Side-chain substitutions in a minibinder against a Zixibacteria GGDEF domain-containing protein

The target was a protein annotated as GGDEF domain-containing, from an unclassified member of candidate division Zixibacteria; the sequence used may represent a single domain. Its site comprised a short strand, neighboring loops and parts of helices, with hydrophobic side chains interspersed among charged ones.

Target sequence: MLKVPWTIWITGLSGSGKTTIAKRLLDMFASRNEKVEYLRLDEIRQVITPNPAFTREEREYVYRSSVYIANILNRHNISVVIDSVDGEGTGRALCRQMIENFGVIYIQCPLEVCIERERVRTDRAKIEKLYERAIQGELKIAGYGNPYAHEEFPFLVIDSDQLTPDQAARRIFDALRGNQGQESRDGGEKF

Starting 65-residue minibinder: QIVFEISADDLEDIDLMINYFVKNGYSDEEFKEKFKKYFEELKEEYGKEIVKFFLEIFEEEKEEQ

In silico complex, binder last:
Amino acid sequence: MLKVPWTIWITGLSGSGKTTIAKRLLDMFASRNEKVEYLRLDEIRQVITPNPAFTREEREYVYRSSVYIANILNRHNISVVIDSVDGEGTGRALCRQMIENFGVIYIQCPLEVCIERERVRTDRAKIEKLYERAIQGELKIAGYGNPYAHEEFPFLVIDSDQLTPDQAARRIFDALRGNQGQESRDGGEKF
Amino acid sequence: QIVFEISADDLEDIDLMINYFVKNGYSDEEFKEKFKKYFEELKEEYGKEIVKFFLEIFEEEKEEQ
């Protein structure tokens, strides 16, 4: 069970809704004045690889940096949300090694739904053609854990094709709050 | 034969790379030179046809309709 401060990794395919869900979850904690930080991996990339080549080595550095920062934030009593594909699971594995109160939120979404969501995003016009060809059967998304690396011990599984972003965020929020209540119930809230 | 298989992580990196290229206004020559190492990794893992597939998508974006 997760004690505060916690770190969660919201993982899922591109198009699964993980970023939208993460933002809604952060809004819920912000409305309660709770110390939760959202670590955006694309923002970390802008700092640590300002002249990117997008190599696999650079991806590893981004993941390692994000886990290190999350651990520092946890030491300062700040809970952390990370969202990423992390298809090989190396980011999550490093979190399990380094972070005491860590959990994975697995966003489950059928591949064809993910592909259609990515295809229709207008702010990514160059990628639209890529996903059109994937729908036509010219590109398959595979590799470790098709859809991606196996997750044996998720803290929570969310079916993002069956829930709205608000519903998904609510389930995550409630699960995180329930763990806090369970960890402190013998001490009571009145302490 | 034209079915390409790519990992979710590599697809994410390609998405990020293309967005970076568009935002910074690189020419095709600048794009190819700047990302030469990435293209060699991609070609070694998936074969040269996947690189051609992605570069064709980039060229289609530059055509005015």
């Amino acid at each position: 069970m997760l004690k505060v401060p916690w770190t969660i990794w919201i993982t899922g395919l591109s198009g699964s809704g993980k970023t939208t869900i993460a933002k809604r979850l952060l809004d819920m904690f912000a409305s309660r004045n709770e110390k939760v930080e959202y670590l955006r991996l694309d923002e970390i990339r802008q700092v640590i690889t300002p002249n990117p080549a997008f190599t696999r080595e650079e991806r590893e550095y981004v993941y390692r940096s994000s886990v290190y920062i999350a651990n520092i934030l946890n030491r300062h009593n700040i809970s952390v949300v990370i969202d990423s594909v992390d298809g090989e699971g190396t980011g999550r594995a490093l979190c399990r090694q380094m972070i005491e109160n860590f959990g994975v939120i697995y966003i489950q979404c059928p591949l064809e739904v993910c592909i259609e969501r990515e295809r229709v995003r207008t702010d990514r016009a160059k990628i639209e053609k890529l996903y059109e060809r994937a729908i036509q059967g010219e590109l398959k998304i595979a590799g470790y854990g098709n859809p991606y690396a196996h997750e044996e011990f998720p803290f929570l599984v969310i079916d993002s094709d069956q829930l709205t972003p608000d519903q998904a965020a609510r389930r995550i929020f409630d699960a995180l709050r329930g763990n806090q209540g369970q960890e402190s119930r013998d001490g009571g809230e009145k302490f | 034969q034209i079915v390409f298989e790519i990992s979710a992580d590599d697809l994410e990196d390609i998405d990020l790379m293309i967005n970076y290229f568009v935002k910074n206004g690189y020419s095709d020559e600048e794009f190819k030179e700047k990302f030469k190492k990435y293209f060699e990794e991609l070609k070694e893992e998936y074969g040269k046809e996947i690189v051609k597939f992605f570069l064709e998508i980039f060229e289609e974006e530059k055509e005015e309709q």

All structures and binding outcomes described here were computed rather than measured. Each round applied substitutions to the binder's current lead, initially the starting design, and was judged against that lead.

In round 1, p.Ile6Thr + p.Glu41Lys was predicted to destabilize the complex severely. Binder Ile6 had paired its strand backbone with target Lys140 and Ala142 while resting against Leu139 and Ile141. Binder Glu41, in helix 2, had formed a salt bridge with target Arg56. The variant could not be placed reliably; reduced hydrophobic contact, charge repulsion or both may have been responsible.

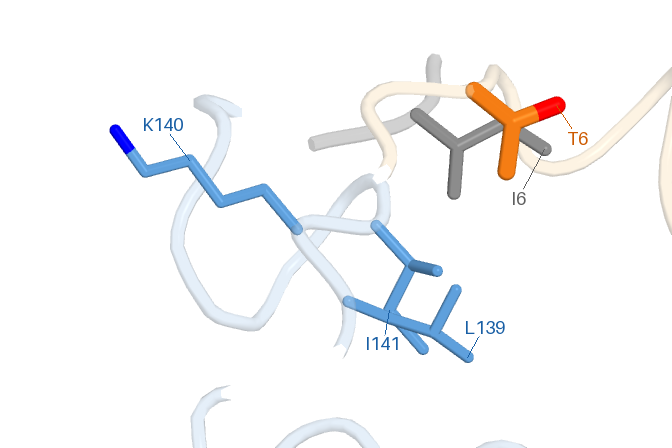
Binder p.Ile6Thr beside target Leu139, Lys140 and Ile141, with the old side chain gray, the new one orange and target residues blue. These views use one predicted model apiece and draw its polar contacts as dashes; the discussion ignores those that don't recur across predictions.

Round 2, p.Ile6Val + p.Phe53Arg, ranked worse, leaving the binding mode uncertain. Valine shortened the strand's hydrophobic side chain. In binder helix 3, Phe53 had lain against target Arg133 and Leu139, where a positive charge was plausibly a poor fit. The two effects could not be separated.

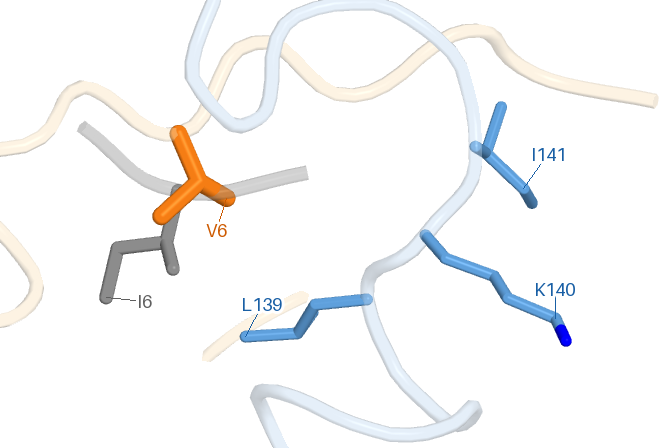
Binder p.Ile6Val with target Leu139, Lys140 and Ile141.

The round 3 pair, p.Glu12Ala + p.Leu16Ile, was predicted to be neutral and was not retained. Both positions lay in binder helix 1. Alanine preserved the contact of Glu12 with target Val85, while isoleucine kept that of Leu16 with target Phe54 but no longer reached Arg45. The surviving nonpolar contacts apparently sufficed.

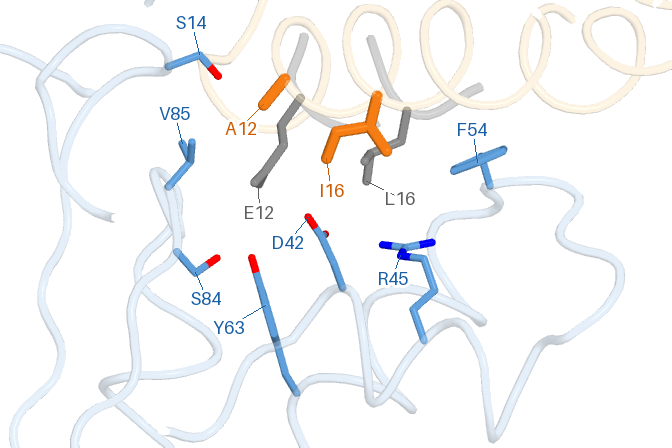
Binder p.Leu16Ile and p.Glu12Ala amid target residues including Arg45, Phe54 and Val85.

With p.Glu56Gln in round 4, the ranking was essentially unchanged, and the lead stood. A salt bridge from binder helix 3 to target Arg133 dwindled to a glancing contact. That ion pair seemed dispensable, perhaps because binder Glu60 also paired with this arginine in the lead.

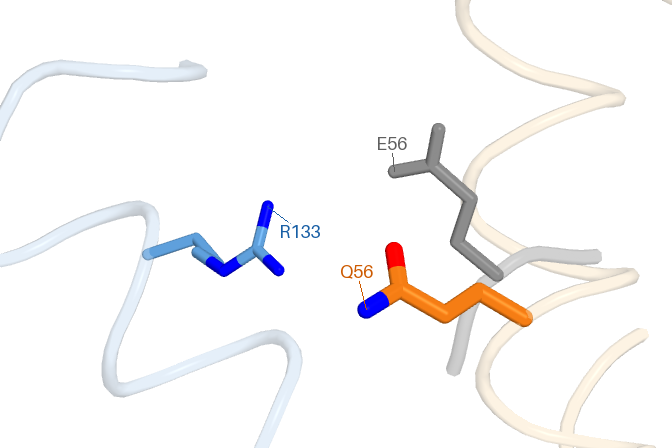
Binder p.Glu56Gln next to target Arg133.

In round 5, p.Glu45Thr + p.Phe53Arg was predicted to be strongly deleterious. Threonine removed a carboxylate in binder helix 2 that had bridged to target Arg56, and arginine again replaced the ring beside target Arg133 and Leu139. No dependable model of the complex emerged, and either change could have contributed.

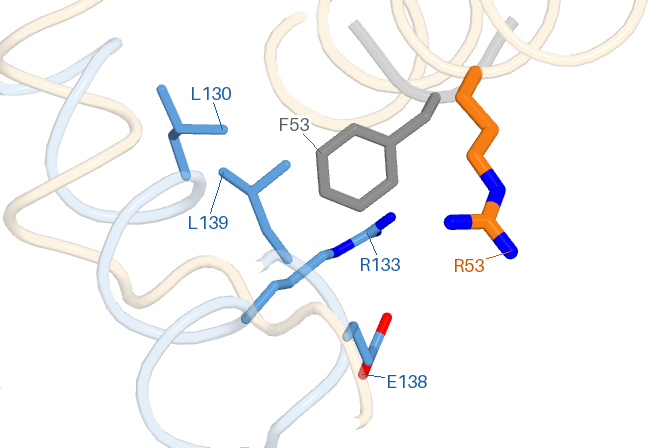
Binder p.Phe53Arg, overlaid on the earlier pose, with target Leu130, Arg133, Glu138 and Leu139.

Round 6 combined p.Ala8Leu + p.Glu41Lys and ranked far worse, with no trustworthy placement. Binder Ala8, early in helix 1, had only grazed target Leu13, Val85 and Ala142, so leucine may have lacked room. Lysine again reversed a charge paired with target Arg56, although this reversal was never tested alone.

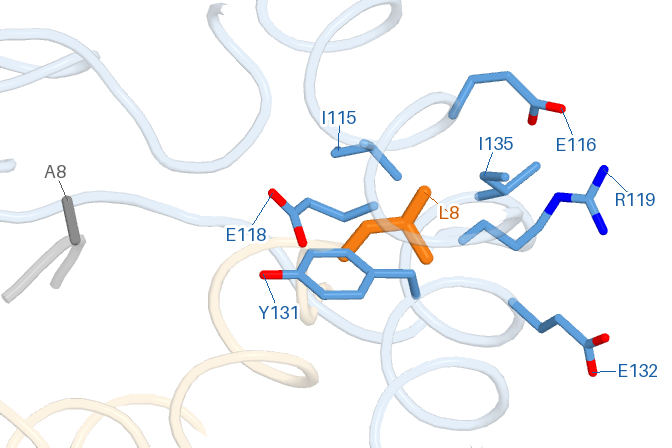
Binder p.Ala8Leu, overlaid on the earlier pose, with target residues including Glu118, Arg119 and Tyr131.

For p.Phe4Tyr + p.Leu11Asp, in round 7, the prediction was a large destabilization. Binder Phe4, in the loop before the strand, had bonded to target Glu138 and Lys140 through its backbone, which tyrosine could in principle also do. Binder Leu11, in helix 1, had nestled among target Leu130, Tyr131 and Ile141. Burying a carboxylate there seemed the likelier cause, but it was not isolated and the variant's orientation was unresolved.

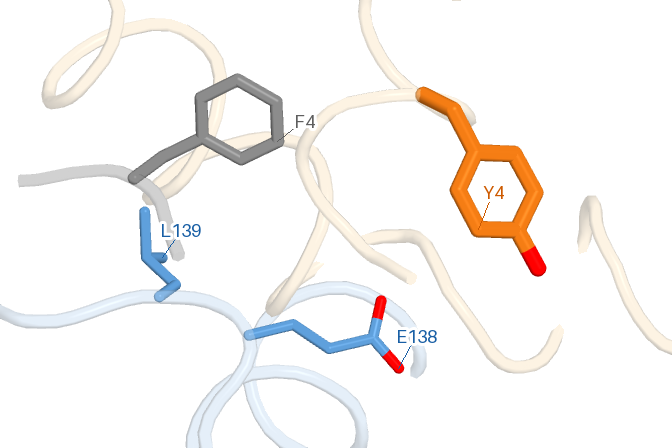
Binder p.Phe4Tyr, overlaid on the earlier pose, with target Glu138 and Leu139.

Round 8 tested p.Phe53Glu alone, which was predicted to be highly deleterious. The ring's contacts with target Arg133 and Leu139 gave way to no credible pose. Although glutamate could have paired with the arginine, this spot appeared to need nonpolar bulk more than a complementary charge.

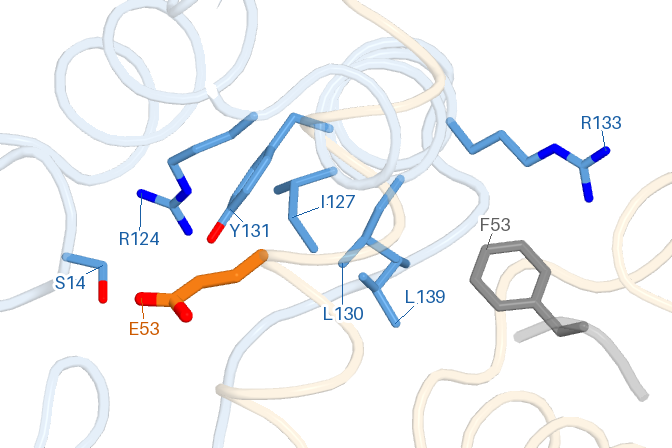
Binder p.Phe53Glu, overlaid on the earlier pose, with target residues including Leu130, Arg133 and Leu139.

In round 9, p.Ile6Lys ranked worse and could not be positioned with confidence. Lysine can form the same backbone hydrogen bonds as isoleucine, so the loss probably reflected a flexible, charged side chain fitting poorly against target Leu139 and Ile141.

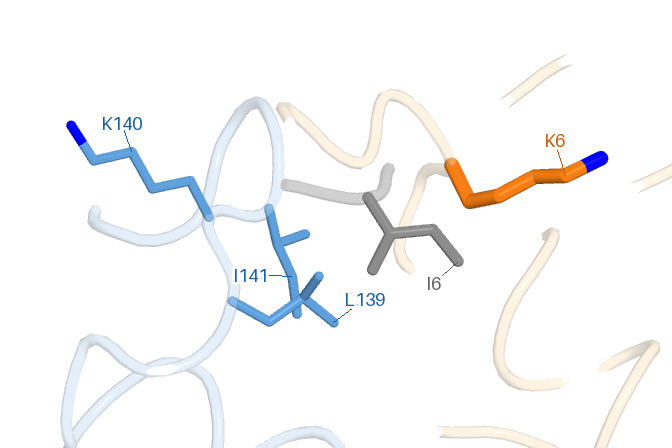
Binder p.Ile6Lys with target Leu139, Lys140 and Ile141.

Round 10, p.Ile14Met + p.Ile57Tyr, was predicted to stabilize the complex and became the current lead. In binder helix 1, Ile14 had lacked a consistent partner, and methionine just brushed target Leu130. In helix 3, tyrosine retained the packing of Ile57 against target Lys129 and Leu130 and added a hydrogen bond to the Leu130 backbone. A ring with a polar tip plausibly suited this surface, though the gain belonged to the pair.

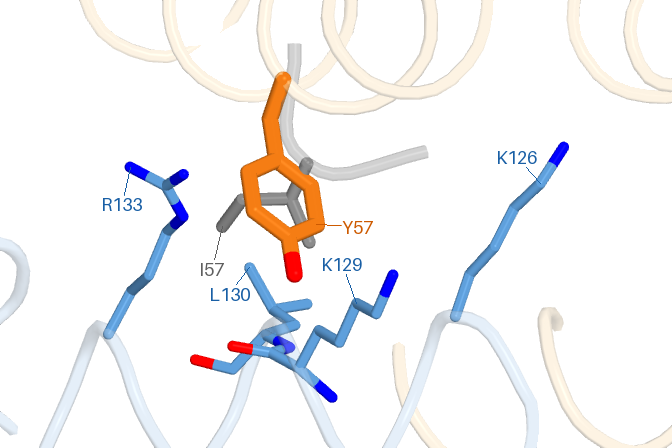
Binder p.Ile57Tyr, with the old binder overlaid on the new pose, beside target Lys126, Lys129, Leu130 and Arg133.

In round 11, p.Ile2Arg + p.Met14Trp ranked much worse, and the binding mode was left undefined. Binder Ile2, in the N-terminal loop, and Met14 had made only marginal contact with target Glu138 and Leu130, respectively. These contacts did not explain the loss, though tryptophan may have been too bulky.

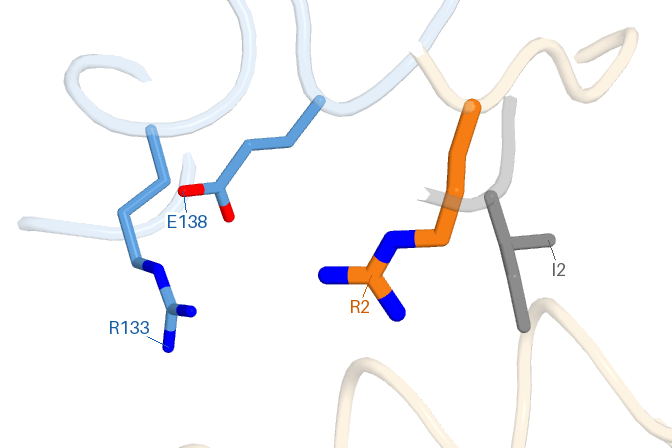
Binder p.Ile2Arg near target Arg133 and Glu138.

The round 12 substitutions, p.Asp13Ile + p.Phe53Trp, were predicted to be beneficial and were carried forward. In binder helix 1, position 13 gave up salt bridges with target Arg45 and Arg59 and instead lay against Phe54 and Arg59. Binder Phe53 had only skimmed target Leu130 and Glu138 in the current lead, whereas tryptophan rested on Leu130, Arg133 and Leu139 and hydrogen-bonded to Glu138 and, through backbone, to Arg133. Elsewhere, binder Lys34 gained a hydrogen bond to the target Pro52 backbone, while binder Asp9, Tyr20 and Glu45 lost contacts. Broader nonpolar coverage may have outweighed the lost ion pairs, but neither substitution could be credited individually.

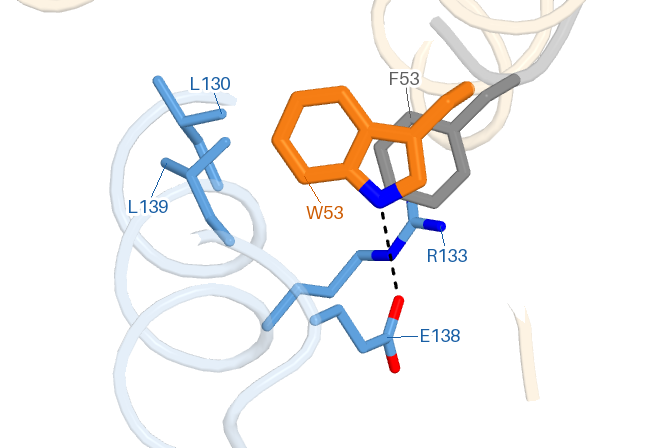
Binder p.Phe53Trp with target Leu130, Arg133, Glu138 and Leu139.

Round 13 introduced p.Asp15Ser, which was predicted to destabilize the complex greatly. Binder Asp15, in helix 1, had hydrogen-bonded to target Tyr131 despite lying near the like-charged Glu118. Serine yielded no reliable pose, suggesting that the carboxylate's hydrogen bonding mattered more than relief from that repulsion.

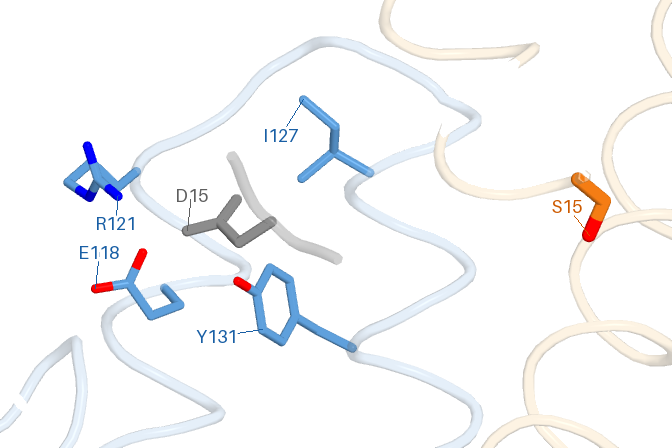
Binder p.Asp15Ser, overlaid on the earlier pose, with target Glu118, Arg121, Ile127 and Tyr131.

In round 14, p.Val22Glu ranked far worse. Binder Val22, late in helix 1, had leaned on target Arg124, whereas glutamate lost that contact and scarcely reached Lys126. New contacts from binder Tyr20 to target Phe54 and from binder Tyr57 to target Lys126 did not compensate. Nearby positive charges were apparently not enough to make an acid suitable here.

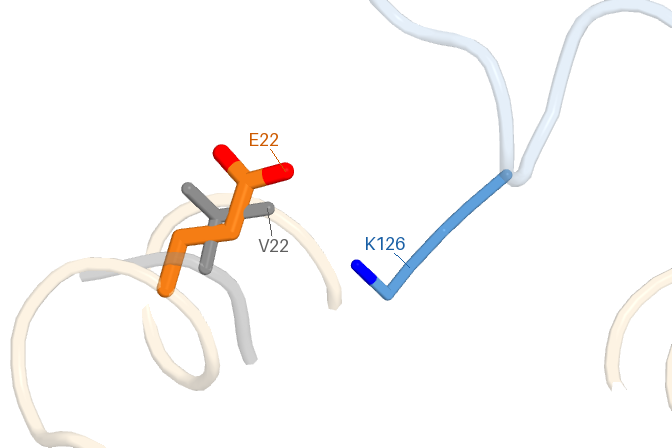
Binder p.Val22Glu, with the old binder overlaid on the new pose, near target Lys126.

Round 15, p.Asp15Ala + p.Phe58Ala, was predicted to be severely deleterious and gave no convincing placement. It removed both the group bonded to target Tyr131 and a ring in binder helix 3 that had rested on target Lys126. Given round 13, losing Asp15 might have been sufficient, leaving the role of Phe58 open.

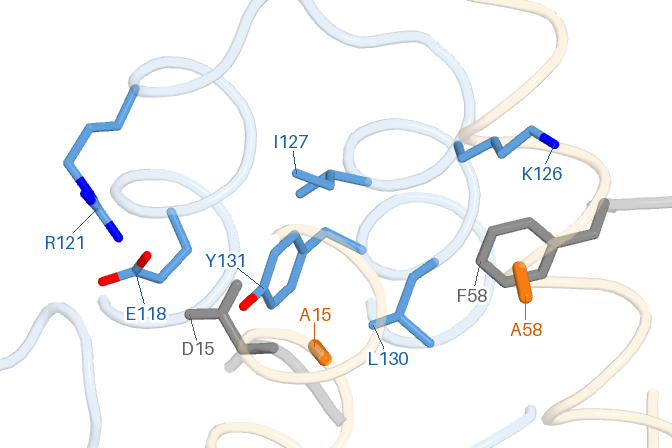
Binder p.Asp15Ala and p.Phe58Ala, overlaid on the earlier pose, with target residues including Glu118, Lys126 and Tyr131.

In round 16, p.Glu61Val ranked better and was adopted. Binder Glu61, in helix 3, had contacted target Lys126 and formed a salt bridge with Lys129, which valine only grazed. Elsewhere, binder Glu12 gained a hydrogen bond to target Ser14, binder Asp9 met target Glu88, and binder Val3 shifted from target Lys140 to Leu139. Binder Phe4 lost its backbone bond to target Glu138, and binder Trp53 its packing against target Arg133. The local contacts did not explain the gain, which may have reflected this wider resettling.

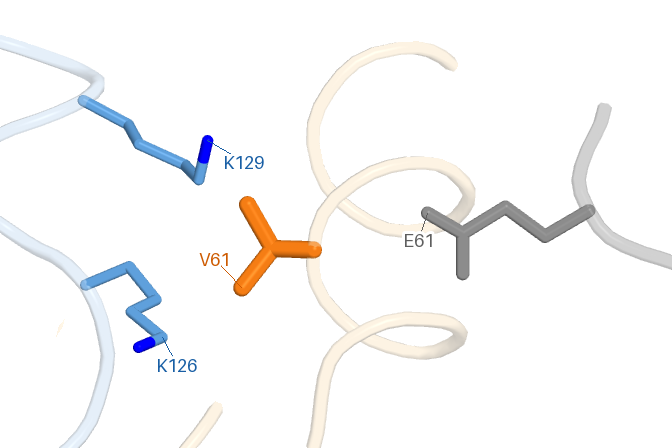
Binder p.Glu61Val, with the old binder overlaid on the new pose, beside target Lys126 and Lys129.

The best design overall carried p.Asp13Ile + p.Ile14Met + p.Phe53Trp + p.Ile57Tyr + p.Glu61Val. It ranked far better than the starting design, and its interface was predicted with confidence.

Final sequence: QIVFEISADDLEIMDLMINYFVKNGYSDEEFKEKFKKYFEELKEEYGKEIVKWFLEYFEEVKEEQ

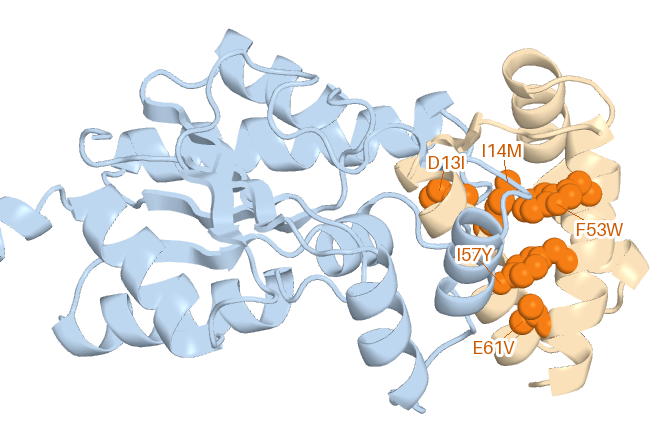
The whole final complex, with the target pale blue, the binder pale orange and side chains differing from the start shown as orange spheres.

Overall, the predictions favored a binder strand paired with target Lys140 and Ala142, together with nonpolar cover for two patches. Binder Ile6, Leu11, Trp53 and Tyr57 covered the region of target Leu130, Tyr131, Leu139 and Ile141, with branched aliphatic residues suiting the first two positions and large aromatics the others. Binder Ile13, Leu16, Met17, Phe35 and Tyr38 surrounded target Phe54. Aspartate was preferred at binder position 15, where it finally bonded to the backbone of target Lys126 and Ile127. Binder Glu41 and Glu45, facing target Arg56, appeared worth keeping, although they were changed only in combinations, whereas the salt bridges from binder positions 13, 56 and 61 were expendable. The predictions disfavored lysine at binder position 6, glutamate at 22 or 53 and serine at 15. Less certainly, they argued against aspartate at 11, arginine at 53, lysine at 41, leucine at 8 and tryptophan at 14.